Engineer: What surface does this minibinder cover on its target, the probable 5-hydroxyisourate hydrolase of Schizosaccharomyces pombe?

The target sequence is: MASNPPQPQGPALTAHILNTMSGIPAAGVQVALFKLNESPTPSQQFIATTETNANGRVTSWNVDLSTVESGIYTFRFETGAYFDSLGVTSFYPYVEMAVRINKGQHYHIPLLLAPYGYTTYRGS

The 63-residue starting binder is: SISFLAQVYYDLAQQYFISGNREKGMEYLEKALAGVPPEERKEFFEKFEEVLDRIFKRLPEMQ

In silico complex, binder last:
């Protein structure tokens, strides 16, 4: 009866960006991932980088992220550079999202991106 | 080609429609159109509808 197994596939952290100004996936958006290190002073540790594919999706990273340690992570989407490449003025030079991650779970981050607004939520 | 404010209202209209608030979506779409030269309003509205249709077709994929 079930057509899809409930098994996670690929990296633990995925994303999907839709350009709502055009209704087209946002391809070629550079993305960086950081993890908060709290000791000895709070700092952001660079973890990985990637780029959205032709379908606007993050489906892989430049390192193996099939599992990640629990903690607070920050996604940095280079949305300003993306809109610059389209000749479009945007209010946001980039978009950052801090998320709480538990080891062993999959997290999907949809980003509905417009030049002067965005919406994000936890997907499936 | 459209004014800054018209683009802001356009973005707001889309967000309200996406969230299921048709009344507010229409309100902000009307505000956006008011910032568009009269001779350009038909094309602006048609583009808005085309884009919104595209968004709704892709929302299930965004999951």

Analyst: It covers a largely nonpolar patch of strands and the neighboring loops. Binder helix 3 lies across target L18, P25, P110 and L112, while helix 1 meets the loops around target T20 and Y116. All the structures and changes in binding here come from computation, with nothing measured.

Engineer: The first design combines D11N, R54K and P60K. What do those binder residues touch, and what happens?

Analyst: D11 rests on target A114 and hydrogen-bonds to the backbone of target Y116. R54 bonds to the backbone of target S22 and touches target G23, while P60 has no steady partner. Predicted binding is reduced. No reliable pose emerges, so disruption of those bonds is only a possibility.

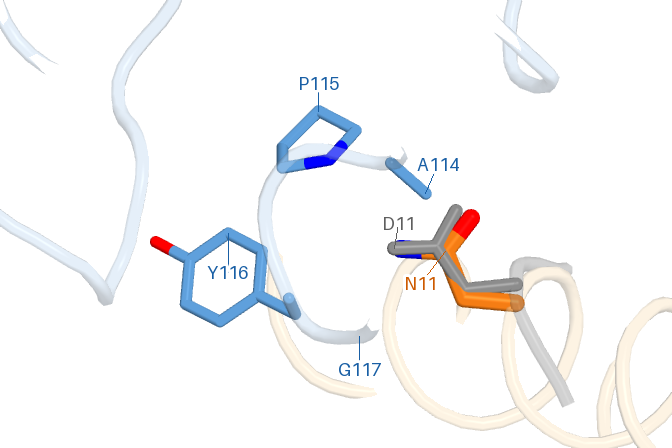
D11N is shown near target A114 and Y116, with the old side chain gray, the new one orange and target residues blue. Throughout, dashed lines are the polar contacts of just the one model drawn; the text follows the consensus of the predictions, so the two can differ.

Engineer: What about V51T, where valine sits against target S22?

Analyst: Predicted binding is essentially unchanged, so the start remains the running best. Threonine keeps that contact, probably because it is close to valine in size and shape.

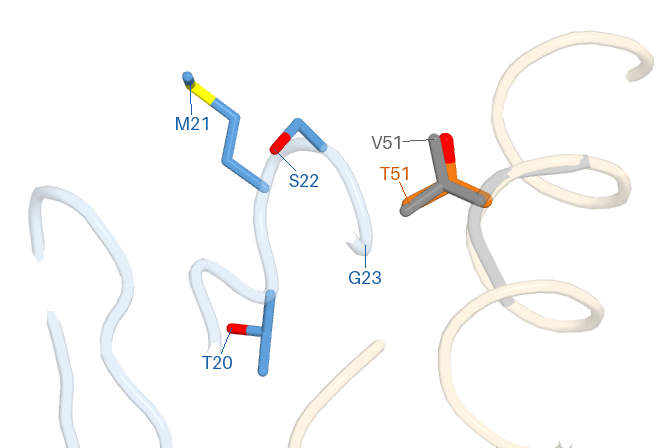
V51T is shown beside target T20 through G23.

Engineer: How do V8L, E61K and M62T fare together?

Analyst: V8 touches target Y116, and the E61 backbone bonds to target R57. M62 nestles among target H16, I17, L18, P110 and L112, its backbone bonding to target H108. The design scores below the start. Its placement is uncertain, but threonine may be too short to replace methionine.

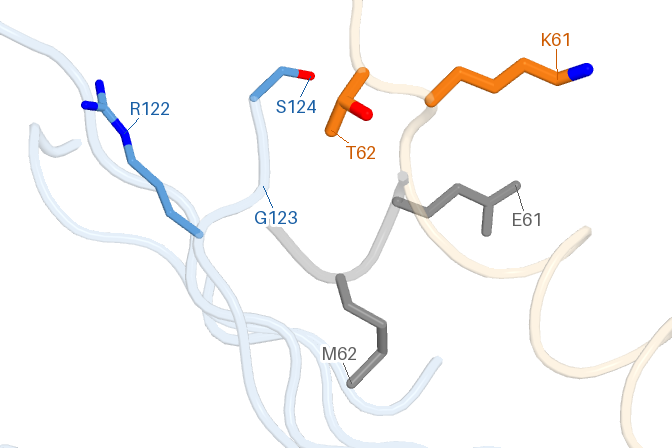
M62T and E61K are shown with target R122, G123 and S124, the old binder overlaid on the new pose.

Engineer: And Q7L, Y10S and R58K?

Analyst: Q7 leans on target Y116, and Y10 grazes target M21. R58 lies over target L18 and P25 and bonds to the backbone of target G23. This design scores about level with the start and is not kept. Without a dependable pose, I cannot tell neutral mutations from effects that cancel.

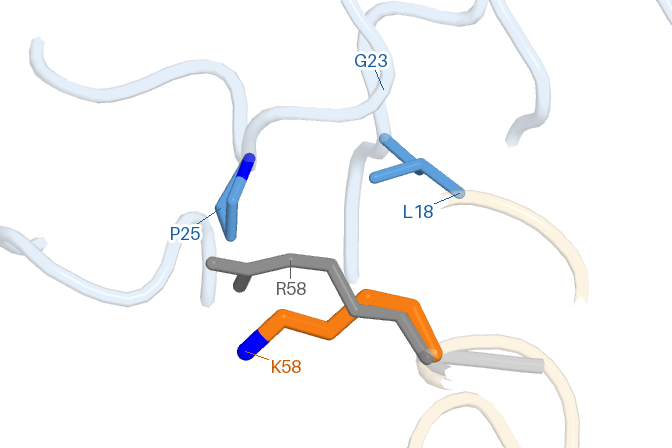
R58K is shown with target L18, G23 and P25.

Engineer: What comes of Q14W, V51N and I55T?

Analyst: Q14 touches target T20 and bonds to its backbone, V51 meets target S22, and I55 covers target L18 and T20. The combination is expected to hurt. The new contacts are unresolved, though a smaller, more polar residue at 55 might cover the target leucine less well.

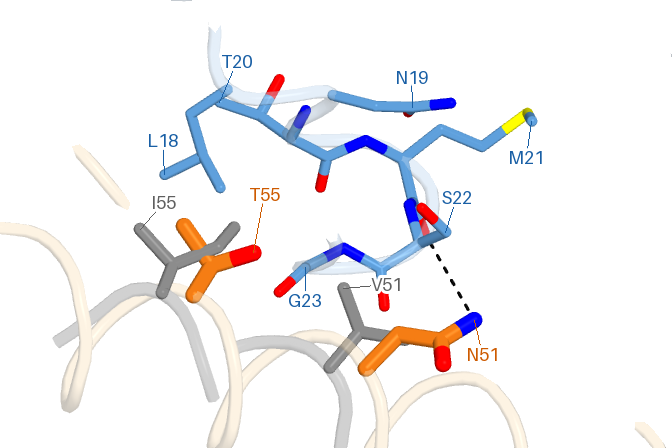
I55T and V51N are shown along target L18 through G23.

Engineer: Suppose the mutations are M62L and Q63T.

Analyst: M62 occupies the strand patch, while Q63 only brushes target H108, Y121 and S124. The pair is predicted to weaken binding. No clear pose results; branched leucine may fit less well than flexible methionine, but either mutation could be responsible.

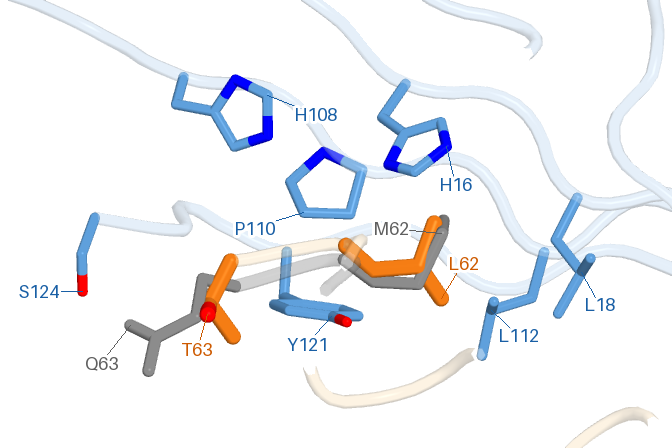
M62L and Q63T are shown with target H16, L18, H108, P110, L112 and S124.

Engineer: What does M62W alone do in that patch?

Analyst: It scores below the start. The geometry is uncertain, but this time position 62 is isolated. Since tryptophan offers ample nonpolar surface, I infer that shape matters here too.

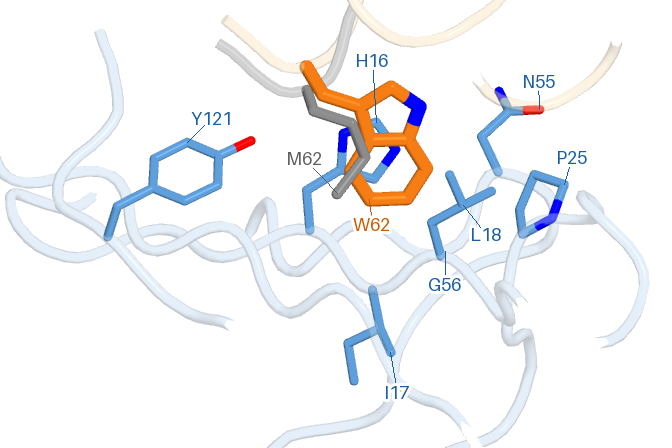
M62W is shown with target H16, I17, L18 and P25.

Engineer: And V51Q, back at the contact with target S22?

Analyst: Predicted binding is reduced, so the start is still the running best. There is no trustworthy pose, but threonine's tolerance suggests that glutamine's length matters more than its polarity.

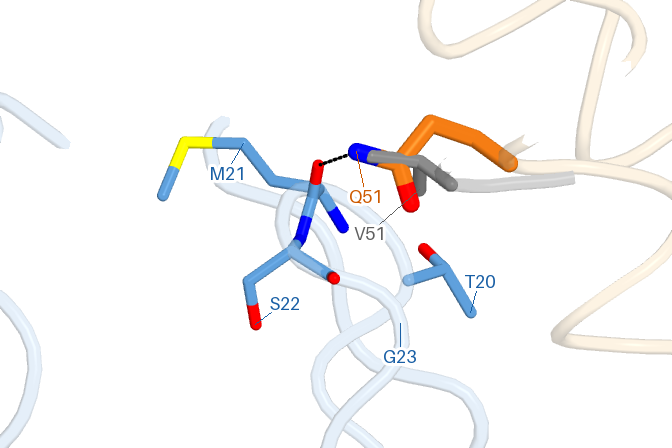
V51Q is shown beside target T20 through G23.

Engineer: What happens when Q7L is paired with R58I?

Analyst: Q7 contacts target Y116, and R58 spans target L18 and P25 while bonding to target G23. The pair is predicted to strengthen binding and becomes the running best. I58 retains both nonpolar contacts without the hydrogen bond. L7 has no steady partner, and V8's packing and D11's bond with target Y116 drop away. Isoleucine plausibly suits the leucine and proline surface better than a charged residue, although its effect is not isolated.

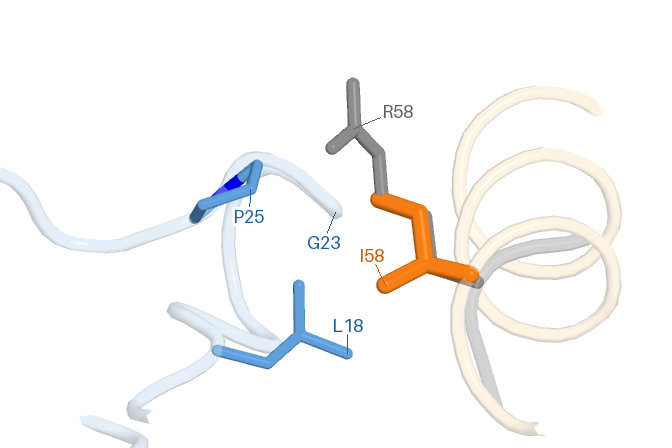
R58I is shown with target L18, G23 and P25.

Engineer: From there, what about D11E and V51T?

Analyst: D11 now only skims target T20, A114 and G117, and V51 still meets target S22. Predicted binding is improved, and both mutations carry forward. E11 lies against target A114 and Y116 and bonds to the backbone of target Y116 and G117. T51 keeps valine's contact, and L7 reaches target Y116. Because V51T alone is neutral in the starting binder, glutamate's extra reach is the likelier cause.

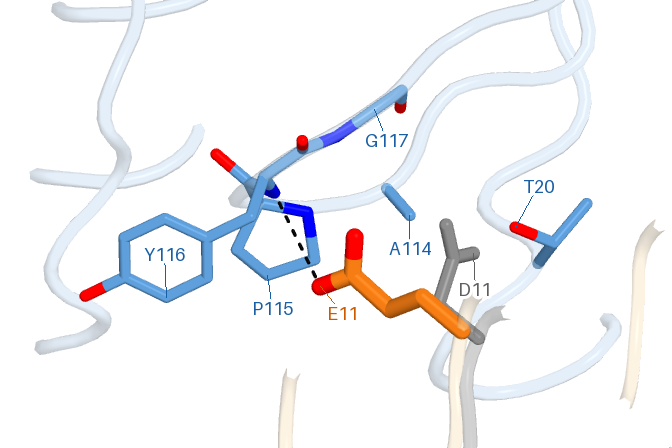
D11E is shown with target T20 and A114 through G117.

Engineer: F4 also rests on target Y116. How does F4P compare?

Analyst: It scores slightly above the running best and is kept. Proline touches the same tyrosine, so the contacts do not explain the small gain. Proline is often tolerated near the beginning of a helix, where its missing backbone NH costs little.

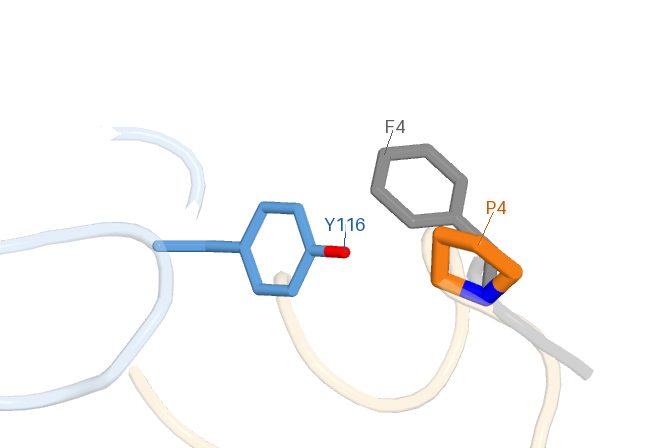
F4P is shown beside target Y116.

Engineer: What follows from L7D, E11I and Q14S?

Analyst: L7 sits against target P115 and Y116, E11 bonds to that loop's backbone, and Q14 bonds to target T20. These mutations are expected to hurt. D7 shifts to target M21, I11 keeps its packing but loses the bonds, and S14 scarcely reaches target T20. The lost bonds and leucine contacts probably outweigh a new bond from Y10 to target M21.

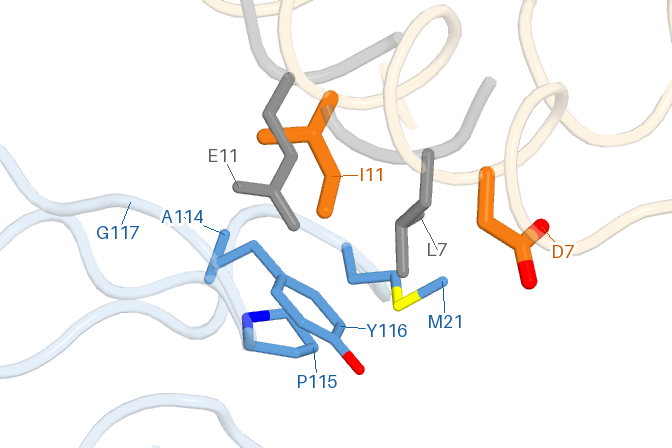
E11I and L7D are shown with target M21 and A114 through G117.

Engineer: And A6M, Q14I and T51A?

Analyst: A6 has no consistent target contact, Q14 bonds to the backbone of target T20, and T51 touches target S22. The design scores above the running best and replaces it. M6 finds no steady partner, I14 grazes target T20, and A51 keeps threonine's contact. Y10 now lies on target M21 and bonds to its backbone, while E11 trades its bonds with target Y116 and G117 for one with target T20. Helix 1 may settle more favorably, but no single mutation can take credit.

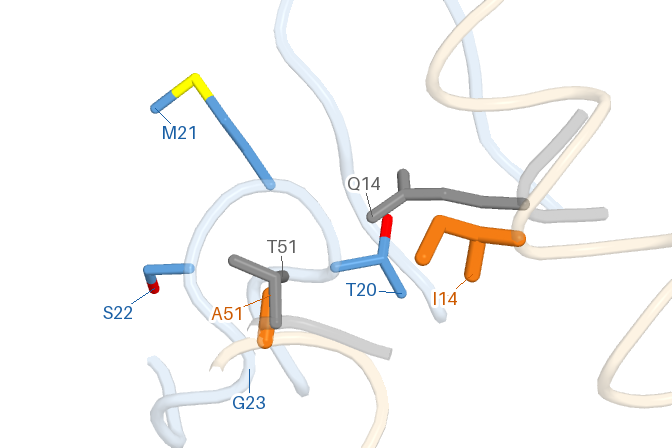
T51A and Q14I are shown along target T20 through G23.

Engineer: How about Y10S, Q15Y and I58L?

Analyst: Y10 holds target M21, Q15 lightly touches target T20 and T119, and I58 covers target L18 and P25. Predicted binding is reduced. S10 loses steady contact, Y15 only brushes target T119, and L58 keeps both partners. E11 switches its bonding to target G117 and Y118, and M62 loses target L112. Removing Y10 is a plausible cause, though Y10S also appears in a neutral design, where the original tyrosine is hardly engaged.

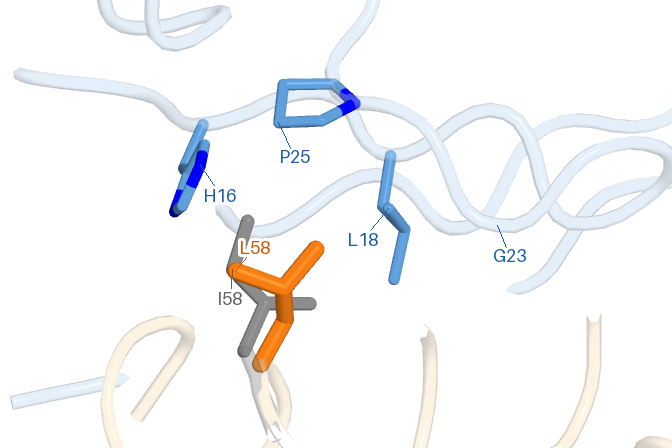
I58L is shown with target H16, L18, G23 and P25.

Engineer: What if I58L comes with Q15M and M62I?

Analyst: Q15 and I58 start from those same contacts, and M62 sits among target H16, L18, P110 and L112. This design scores far below the running best. M15 gains packing against target T20 and L112, but L58 loses target L18 and I62 loses target L112. Thinner coverage of the strands by helix 3 may explain the drop.

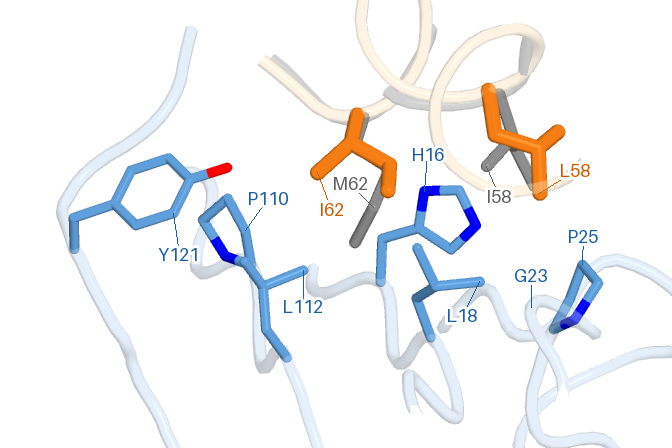
M62I and I58L are shown with target H16, L18, P25, P110 and L112.

Engineer: What do V8I and A51T do?

Analyst: V8 just grazes target Y116, and A51 meets target S22. Predicted binding is about the same, so neither is kept. I8 presses against target Y116 and T51 retains its neighbor, while Y10 loses its bond to target M21. Gains and losses may offset each other.

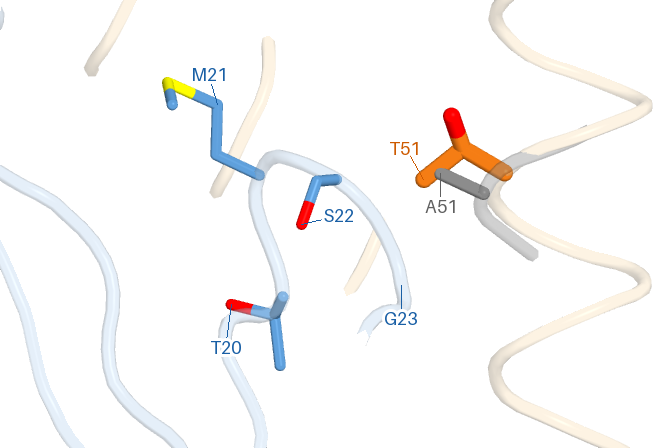
A51T is shown beside target T20 through G23.

Engineer: And I55S with Q63T?

Analyst: I55 lies against target L18, T20 and G23, while Q63 skims target H108, Y121, G123 and S124. The pair is predicted to weaken binding greatly. S55 hardly reaches isoleucine's partners, T63 gains backbone hydrogen bonding to target S124, and E11 moves its bond from target T20 to target Y116. The lost nonpolar packing at 55 probably dominates.

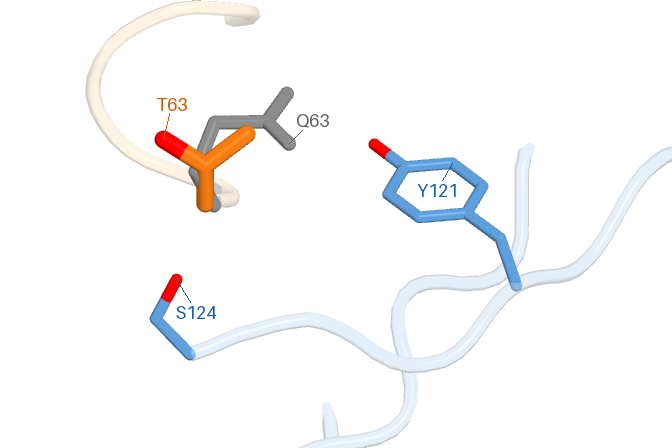
Q63T is shown with target Y121 and S124.

Engineer: Which design is best overall?

Analyst: The one carrying F4P, A6M, Q7L, D11E, Q14I, V51A and R58I. It scores far above the start, with moderate confidence in its predicted interface.

Its sequence is: SISPLMLVYYELAIQYFISGNREKGMEYLEKALAGVPPEERKEFFEKFEEALDRIFKILPEMQ

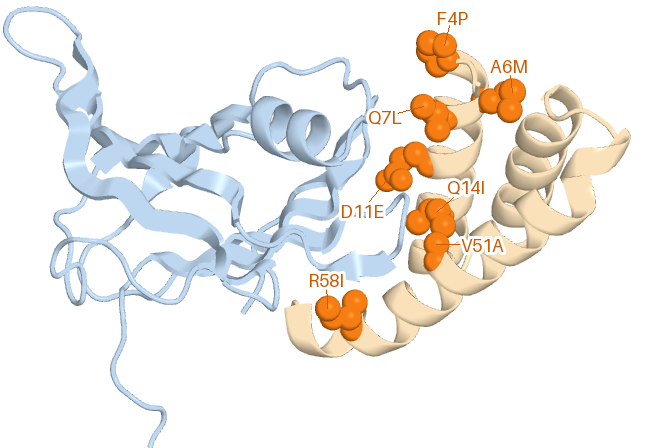
The whole final complex is shown with the target pale blue, the binder pale orange and side chains that differ from the start as orange spheres.

Engineer: So what does this target want from a binder?

Analyst: The predictions favor well-fitted nonpolar side chains on helix 3: I55 and I58 around target L18, L59 on target L112, and flexible M62 among target H16, L18, P110 and L112. Hydrogen bonds border that patch, from R54 to the backbone of target S22, and from the binder backbone at 61 and 62 to target R57 and H108. Position 51 accepts compact alanine, valine or threonine.

On helix 1, they favor P4 and L7 against target Y116, tyrosine at 10 against target M21, and glutamate at 11, long enough to bond with either target loop. They argue against glutamine at 51 and tryptophan at 62. Less certainly, because those mutations come in combinations, they also disfavor small polar residues at 55, leucine at 58, and leucine, isoleucine or threonine in place of M62.